Biochemist: The target is a bacterial TraI domain-containing protein, or possibly one domain of it: DFERKWLSVLETCADWYSSMPLRPEQHPEPGGAFRATVETVYYALRLSGGQKFGADQPSERRRKLEPQYLYAVFLAACCTWLDEPFRHFQFYRLRDQAEWSPAAHGAFSAWLEGGEYRVQRREAPLPIERMRTALLARSILGNTRLELLES

The starting design is a 65-residue minibinder: MKIYKSKDPNNLGGDIFELDEDFPEDFDQYLVVNYKGKNYTVVVDTDDPEELQEILEELKEEIEK

In silico complex, binder last:
């Protein structure tokens, strides 16, 4: 059950972040985006473990709410950086010089198919777009898990 | 040519490169190659496909040494 609920999400995130860097100022190396995500998950869960949830509710209800809340924190943390590599870098597949676009091509790793690529630092990061981040989160989590974050 | 190698290419996200130096902050572009199950990275100063292919071949030759 742990494997289904937690590890499967991490594996999906690892596939999405792939070997992409995060941003020039923080984890610019290959693999940096996922490394930053794991760090974010660790600290988010650690902080949540120190908080009380539903302290003014019956003990039985509080026991049911805490696991759901921790899982929601985990999901949100996994999705923190989904759009960051694209905002800061351009990715070019070497075999045909094509540029990766998440909207057109979907997941970087599936589009790349193990090929060589070139990473180009953008002169200025693209603006933050909440809709793009939300669409990526839906694609990673699916509707069922995404509903947990919205509640 | 300075080659940055992932310490554990199967690690989730990989380690920062095993070489003696941290990854540089003053790059504009770099190549990422998976060769025989390991990730290698080389900072480059060109986007010309022919030059990039030559760099790729040099990288693979250096790895095979």
């Amino acid at each position: 059950d742990f494997e289904r609920k937690w590890l499967s999400v991490l594996e999906t995130c690892a596939d999405w972040y792939s070997s992409m860097p995060l941003r020039p100022e923080q984890h610019p190396e290959p693999g940096g985006a996922f490394r930053a995500t794991v760090e974010t998950v660790y600290y988010a869960l650690r902080l949540s473990g120190g908080q009380k949830f539903g302290a003014d509710q019956p003990s039985e209800r509080r026991r049911k709410l805490e696991p759901q809340y921790l899982y929601a924190v985990f999901l949100a943390a996994c999705c923190t950086w989904l759009d960051e590599p694209f905002r800061h870098f351009q990715f070019y597949r070497l075999r045909d010089q094509a540029e990766w676009s998440p909207a057109a091509h979907g997941a970087f790793s599936a589009w790349l198919e193990g090929g060589e690529y070139r990473v180009q630092r953008r002169e200025a990061p693209l603006p933050i777009e909440r809709m793009r981040t939300a669409l990526l989160a839906r694609s990673i989590l699916g509707n069922t898990r995404l509903e947990l974050l919205e509640s | 040519m300075k080659i940055y190698k992932s310490k554990d290419p199967n690690n989730l996200g990989g380690d920062i490169f095993e070489l003696d130096e941290d990854f540089p902050e003053d790059f504009d572009q770099y190549l990422v190659v998976n060769y025989k199950g390991k990730n290698y990275t080389v900072v480059v100063d060109t986007d010309d496909p022919e030059e990039l292919q030559e760099i790729l071949e040099e990288l693979k030759e250096e790895i095979e040494k």

Where do they meet?

Structural biologist: The binder's second strand pairs, backbone to backbone, with the target strand running from Tyr117 to Arg121. Binder loops lie against the target's Pro28 to Pro30 loop and its Phe34 and Phe89, while a binder helix reaches the target's Gln97, Glu116 and Arg118. All structures and outcomes here are computed, with binding judged from predicted interfaces rather than measured.

Biochemist: What does the first step, T46F+D47E, do?

Structural biologist: Predicted binding is greatly reduced. The binder's loop residues Thr46 and Asp47 only graze the target's Arg118, and the variant cannot be placed reliably on the target. Such faint contacts don't explain so large a loss, and neither substitution can be singled out.

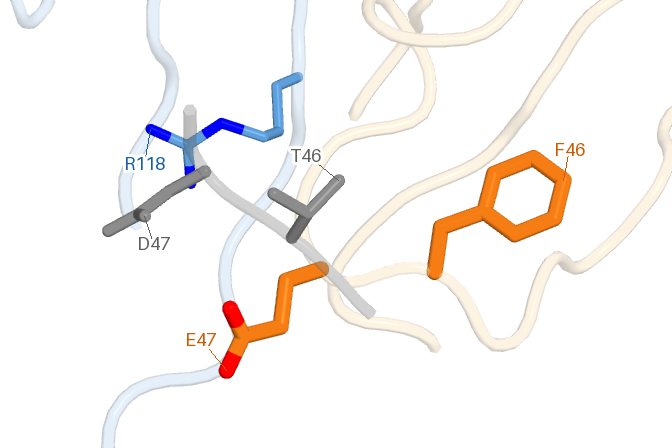
T46F+D47E near the target's Arg118, with the variant laid onto the earlier pose; old side chains are gray, new ones orange and target residues blue. Dashes in these pictures mark polar contacts in a single prediction; the discussion ignores those that don't recur across predictions.

Biochemist: What about F17M, in a binder loop?

Structural biologist: Predicted binding is essentially unchanged. Methionine rests against the target's Pro30 as phenylalanine does, so either hydrophobic side chain seems adequate. A backbone hydrogen bond from the binder's Phe27 to the target's Arg121 disappears without evident cost. The starting design remains the running best.

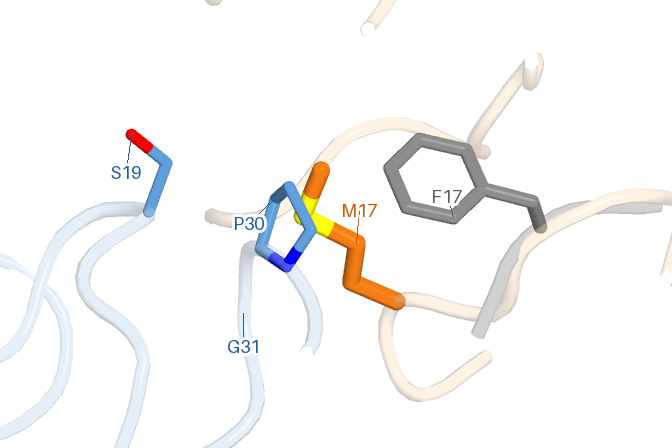
F17M beside the target's Ser19, Pro30 and Gly31, with the old binder laid onto the new pose.

Biochemist: And Y30F+V32Y, both on the pairing strand?

Structural biologist: The modelled interaction is about as strong as before. Without its hydroxyl, binder residue 30 loses a hydrogen bond to the backbone of the target's Pro28, though it picks up Pro21. The larger Tyr32 reaches beyond the target's Tyr117 to Ser19 and Pro30. Elsewhere, a salt bridge from the binder's Lys60 to the target's Glu116 goes. Gains and losses may cancel, and the pair is not kept.

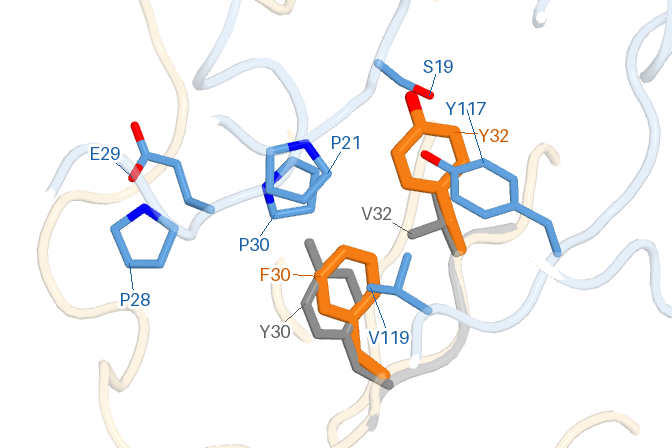
Y30F+V32Y among the target's Ser19, Pro21, Pro28, Pro30, Tyr117 and Val119.

Biochemist: How does Q29N fare?

Structural biologist: It is level with the running best by the score. Asparagine is a methylene shorter, yet this strand position still hydrogen-bonds to the target's Arg118 and touches Gln120. Either amide appears to serve, and Gln29 stays.

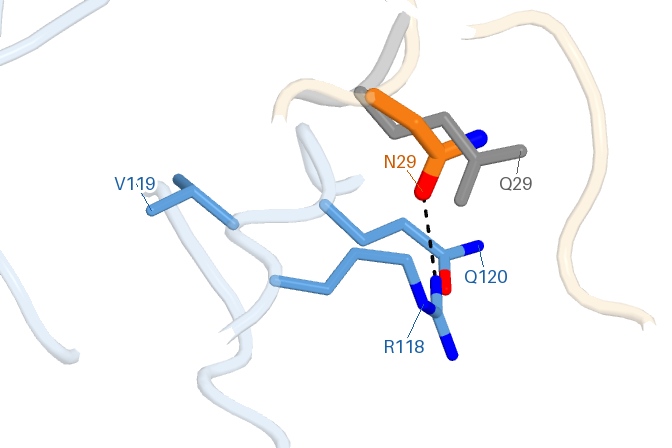
Q29N with the target's Arg118, Val119 and Gln120.

Biochemist: What happens with I16L?

Structural biologist: Predicted affinity is higher. The binder's loop residue Ile16 hardly reaches the target's Arg35, whereas leucine settles against Phe34, Arg35 and Val38 on a target helix. Moving the branch one carbon outward probably suits that surface better. New hydrogen bonds also appear, from the binder's Ser6 to the target's Pro30 backbone and from the binder's Lys7 backbone to Arg35. This becomes the running best.

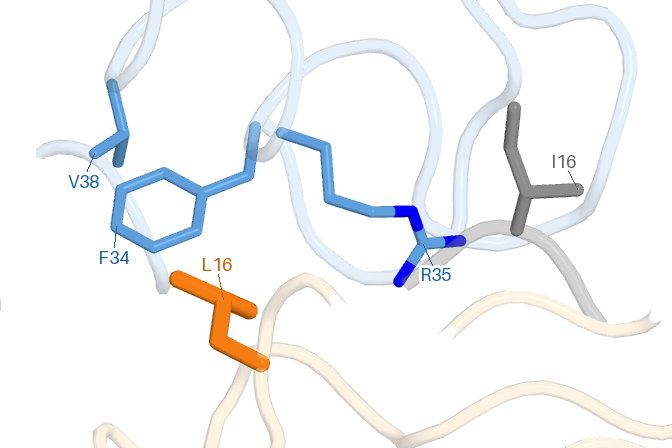
I16L with the target's Phe34, Arg35 and Val38, the old binder laid onto the new pose.

Biochemist: With Leu16 in place, what does Y30F do alone?

Structural biologist: The modelled interaction gets weaker. The ring still lies on the target's Pro30 and Val119 and adds Pro21, but the hydrogen bond to the Pro28 backbone is gone, as are the new bonds from the binder's Ser6 and Lys7. The hydroxyl seems to help hold this arrangement. Its loss may be masked in the earlier pair by Tyr32 or by the different background.

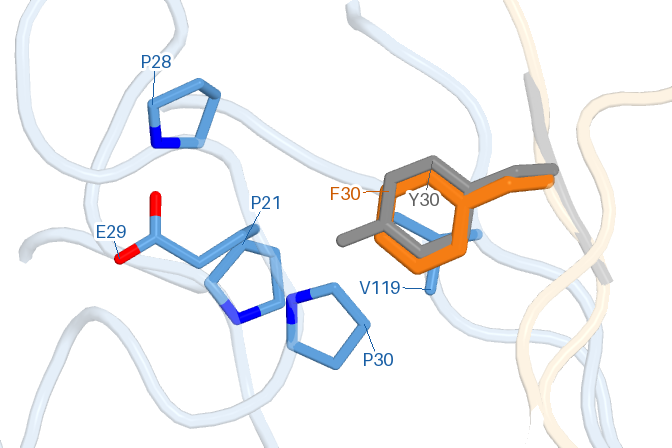
Y30F with the target's Pro21, Pro28, Glu29, Pro30 and Val119.

Biochemist: What comes of F23M+V32Y?

Structural biologist: Predicted affinity is much lower. The binder's loop residue Phe23 covers the target's Pro28, Glu29 and Pro30, while methionine keeps only Pro30. Tyr32 adds the target's Ser19, but the binder's Ser6 loses its hydrogen bond and Leu16 its packing with the target's Arg35. Poorer coverage of the proline loop may contribute, though this step cannot separate the substitutions.

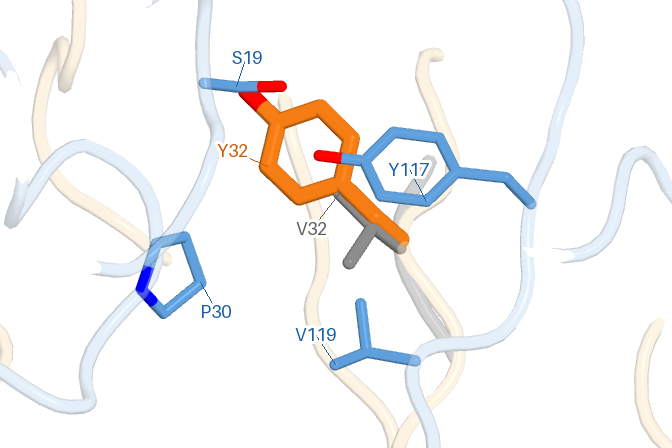
V32Y with the target's Ser19, Pro30, Tyr117 and Val119.

Biochemist: And L31E+L56K?

Structural biologist: The pair is predicted to destabilize the complex. On the binder's strand, Glu31 still touches the target's Leu94 and Arg118, but forms no salt bridge. On the binder's helix, Leu56 contacts the target's Leu94 and Glu116, whereas lysine only brushes Leu94. The pose also shifts. Charges are plausibly poor neighbours for that leucine, although either substitution could be responsible.

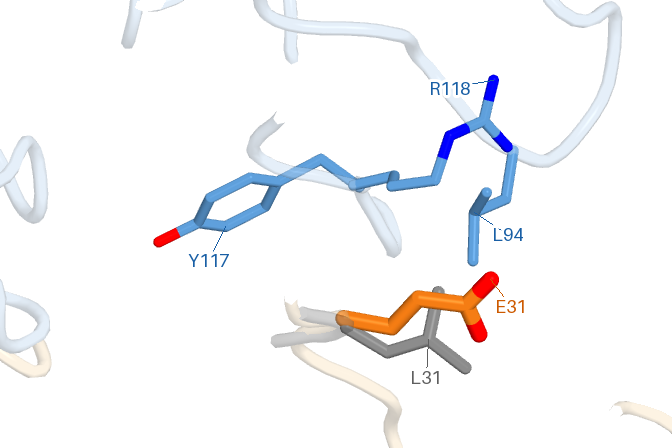
L31E with the target's Leu94, Tyr117 and Arg118.

Biochemist: What does K7R+L31I give?

Structural biologist: Predicted binding is improved. Arg7, on the binder's first strand, keeps the backbone hydrogen bond to the target's Arg35, and Ile31 meets the target's Leu94 and Arg118 just as leucine does. The contacts therefore don't explain the gain. Isoleucine generally favors strands, which might help, but neither substitution is isolated. Both join Leu16 in the running best.

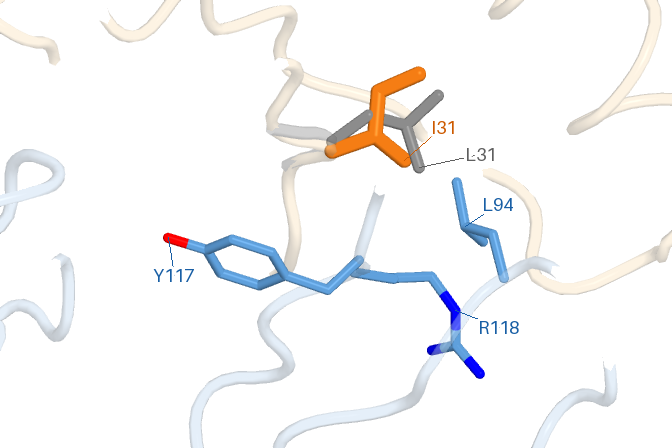
L31I with the target's Leu94, Tyr117 and Arg118.

Biochemist: How about V32I on that background?

Structural biologist: It is inferior by the score. The binder's Ile32 preserves the strand pairing and valine's contacts with the target's Pro30 and Tyr117, and even adds Val119. The contacts offer no clear reason for the decline, and a wider reach evidently need not mean a better fit.

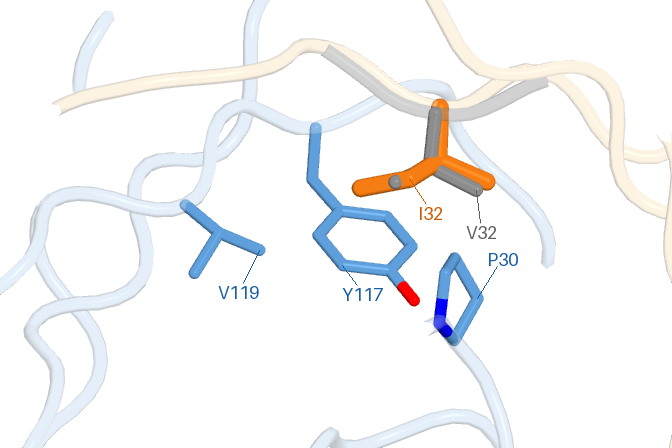
V32I with the target's Pro30, Tyr117 and Val119.

Biochemist: What does F23M do by itself?

Structural biologist: Predicted affinity is lower. Methionine touches only the target's Glu29, leaving both Pro28 and Pro30, and the binder's Leu16 loses the target's Phe34. Aromatic faces stack well against proline rings, which a flexible chain probably cannot match. That fits the earlier pair containing F23M too.

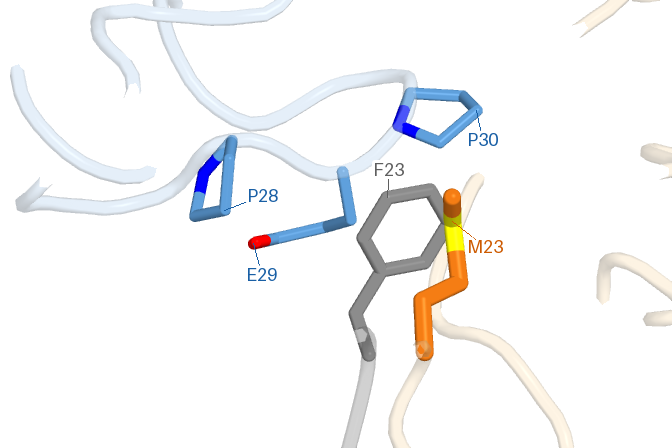
F23M with the target's Pro28, Glu29 and Pro30.

Biochemist: And S6Q+Y30F?

Structural biologist: Predicted binding is reduced. The binder's Ser6 hydrogen-bonds to the target's Pro30 backbone, but the longer glutamine finds no lasting partner. Phe30 again gives up the bond to the target's Pro28, and the binder's Pro9 comes away from the target's Ser18, Gly31 and Phe34. Since Y30F alone is already unfavorable in the predictions, the share due to S6Q is uncertain.

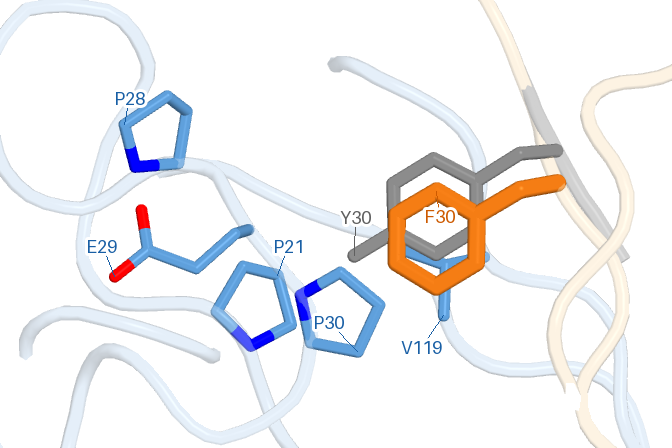
Y30F with the target's Pro21, Pro28, Glu29, Pro30 and Val119.

Biochemist: What is the effect of L16F+I31Y?

Structural biologist: The modelled interaction gets far weaker. The binder's Phe16 retains the target's Phe34 but loses Val38 and Arg35, including a backbone hydrogen bond to the latter. Tyr31 keeps the target's Leu94 and Arg118. A rigid ring at position 16 may fit the helix poorly, but Tyr31 could also contribute.

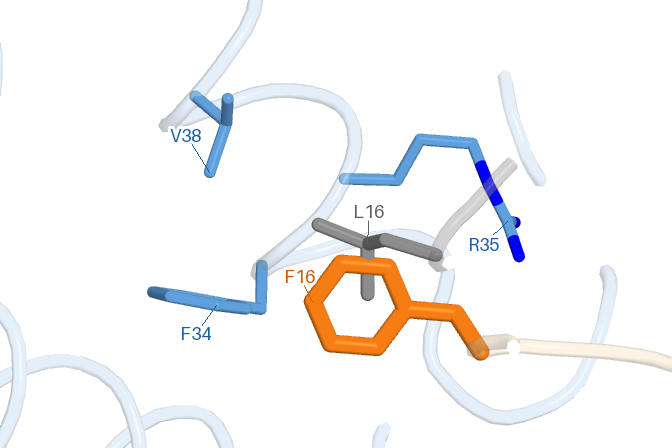
L16F with the target's Phe34, Arg35 and Val38.

Biochemist: What about F27L?

Structural biologist: This substitution is predicted to destabilize the complex. From the loop before the pairing strand, the binder's Phe27 contacts the target's Pro28 and Phe89. Leucine reaches neither and merely skims Arg121. Being hydrophobic is apparently not enough, and the ring's length and flat face probably matter.

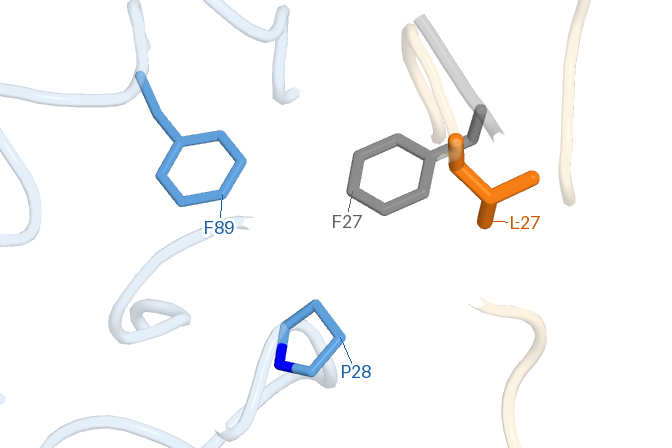
F27L with the target's Pro28 and Phe89.

Biochemist: How does Y30Q turn out?

Structural biologist: Predicted affinity falls sharply. The binder's Gln30 keeps the hydrogen bond to the target's Pro28 backbone and the pairing with Val119, but no longer lies against Pro30. Elsewhere, the binder's Ile31 and Pro49 lose the target's Arg118 and Gln97, respectively. Taken with Y30F, this suggests that tyrosine supplies both a useful hydroxyl and a ring whose loss costs even more.

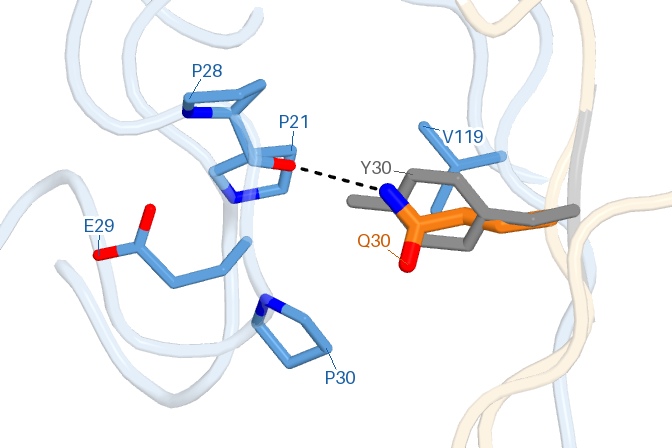
Y30Q with the target's Pro21, Pro28, Glu29, Pro30 and Val119.

Biochemist: And D28E?

Structural biologist: Predicted binding stays much the same. This binder loop residue hydrogen-bonds to the target's Gln120 and Arg121 through its backbone, so a longer acidic side chain presumably makes little difference. Asp28 is retained.

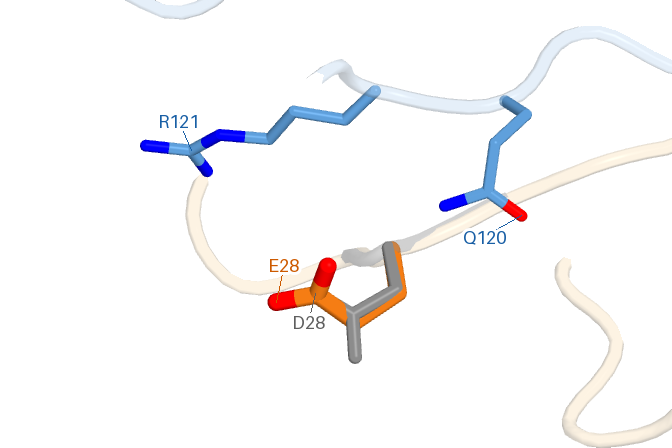
D28E with the target's Gln120 and Arg121.

Biochemist: Which design is best overall?

Structural biologist: The one carrying K7R+I16L+L31I, which is superior to the start by the score and has a confidently predicted interface: MKIYKSRDPNNLGGDLFELDEDFPEDFDQYIVVNYKGKNYTVVVDTDDPEELQEILEELKEEIEK

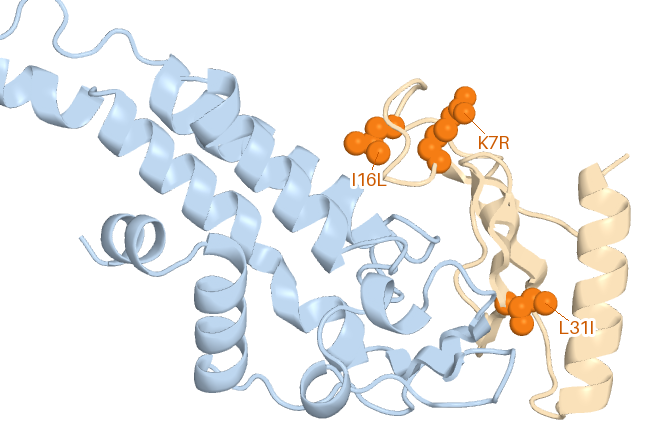
The whole final complex, with the target pale blue, the binder pale orange and side chains that differ from the start as orange spheres.

Biochemist: So what does this target want from a binder?

Structural biologist: The predictions favor a strand paired with the target's Tyr117 to Arg121, with aromatic rings covering the neighbouring proline loop. In the binder, that means Phe23 over the target's Pro28 to Pro30, Phe27 against Pro28 and Phe89, and Tyr30 offering a ring to Pro30 and a hydroxyl to the Pro28 backbone.

They also favor leucine at binder position 16 against the target's Phe34, Arg35 and Val38, and valine over isoleucine at 32. The best design sets its aliphatic Ile31 and Leu56 by the target's Leu94, and its Ser6 by the Pro30 backbone, though the evidence for these comes from paired substitutions. Binder positions 17, 28 and 29 tolerate the conservative changes tried.

The predictions argue against removing the rings at binder positions 23, 27 or 30, or the hydroxyl at 30. They also disfavor, as pairs, charges at 31 and 56, aromatics at 16 and 31, and T46F+D47E.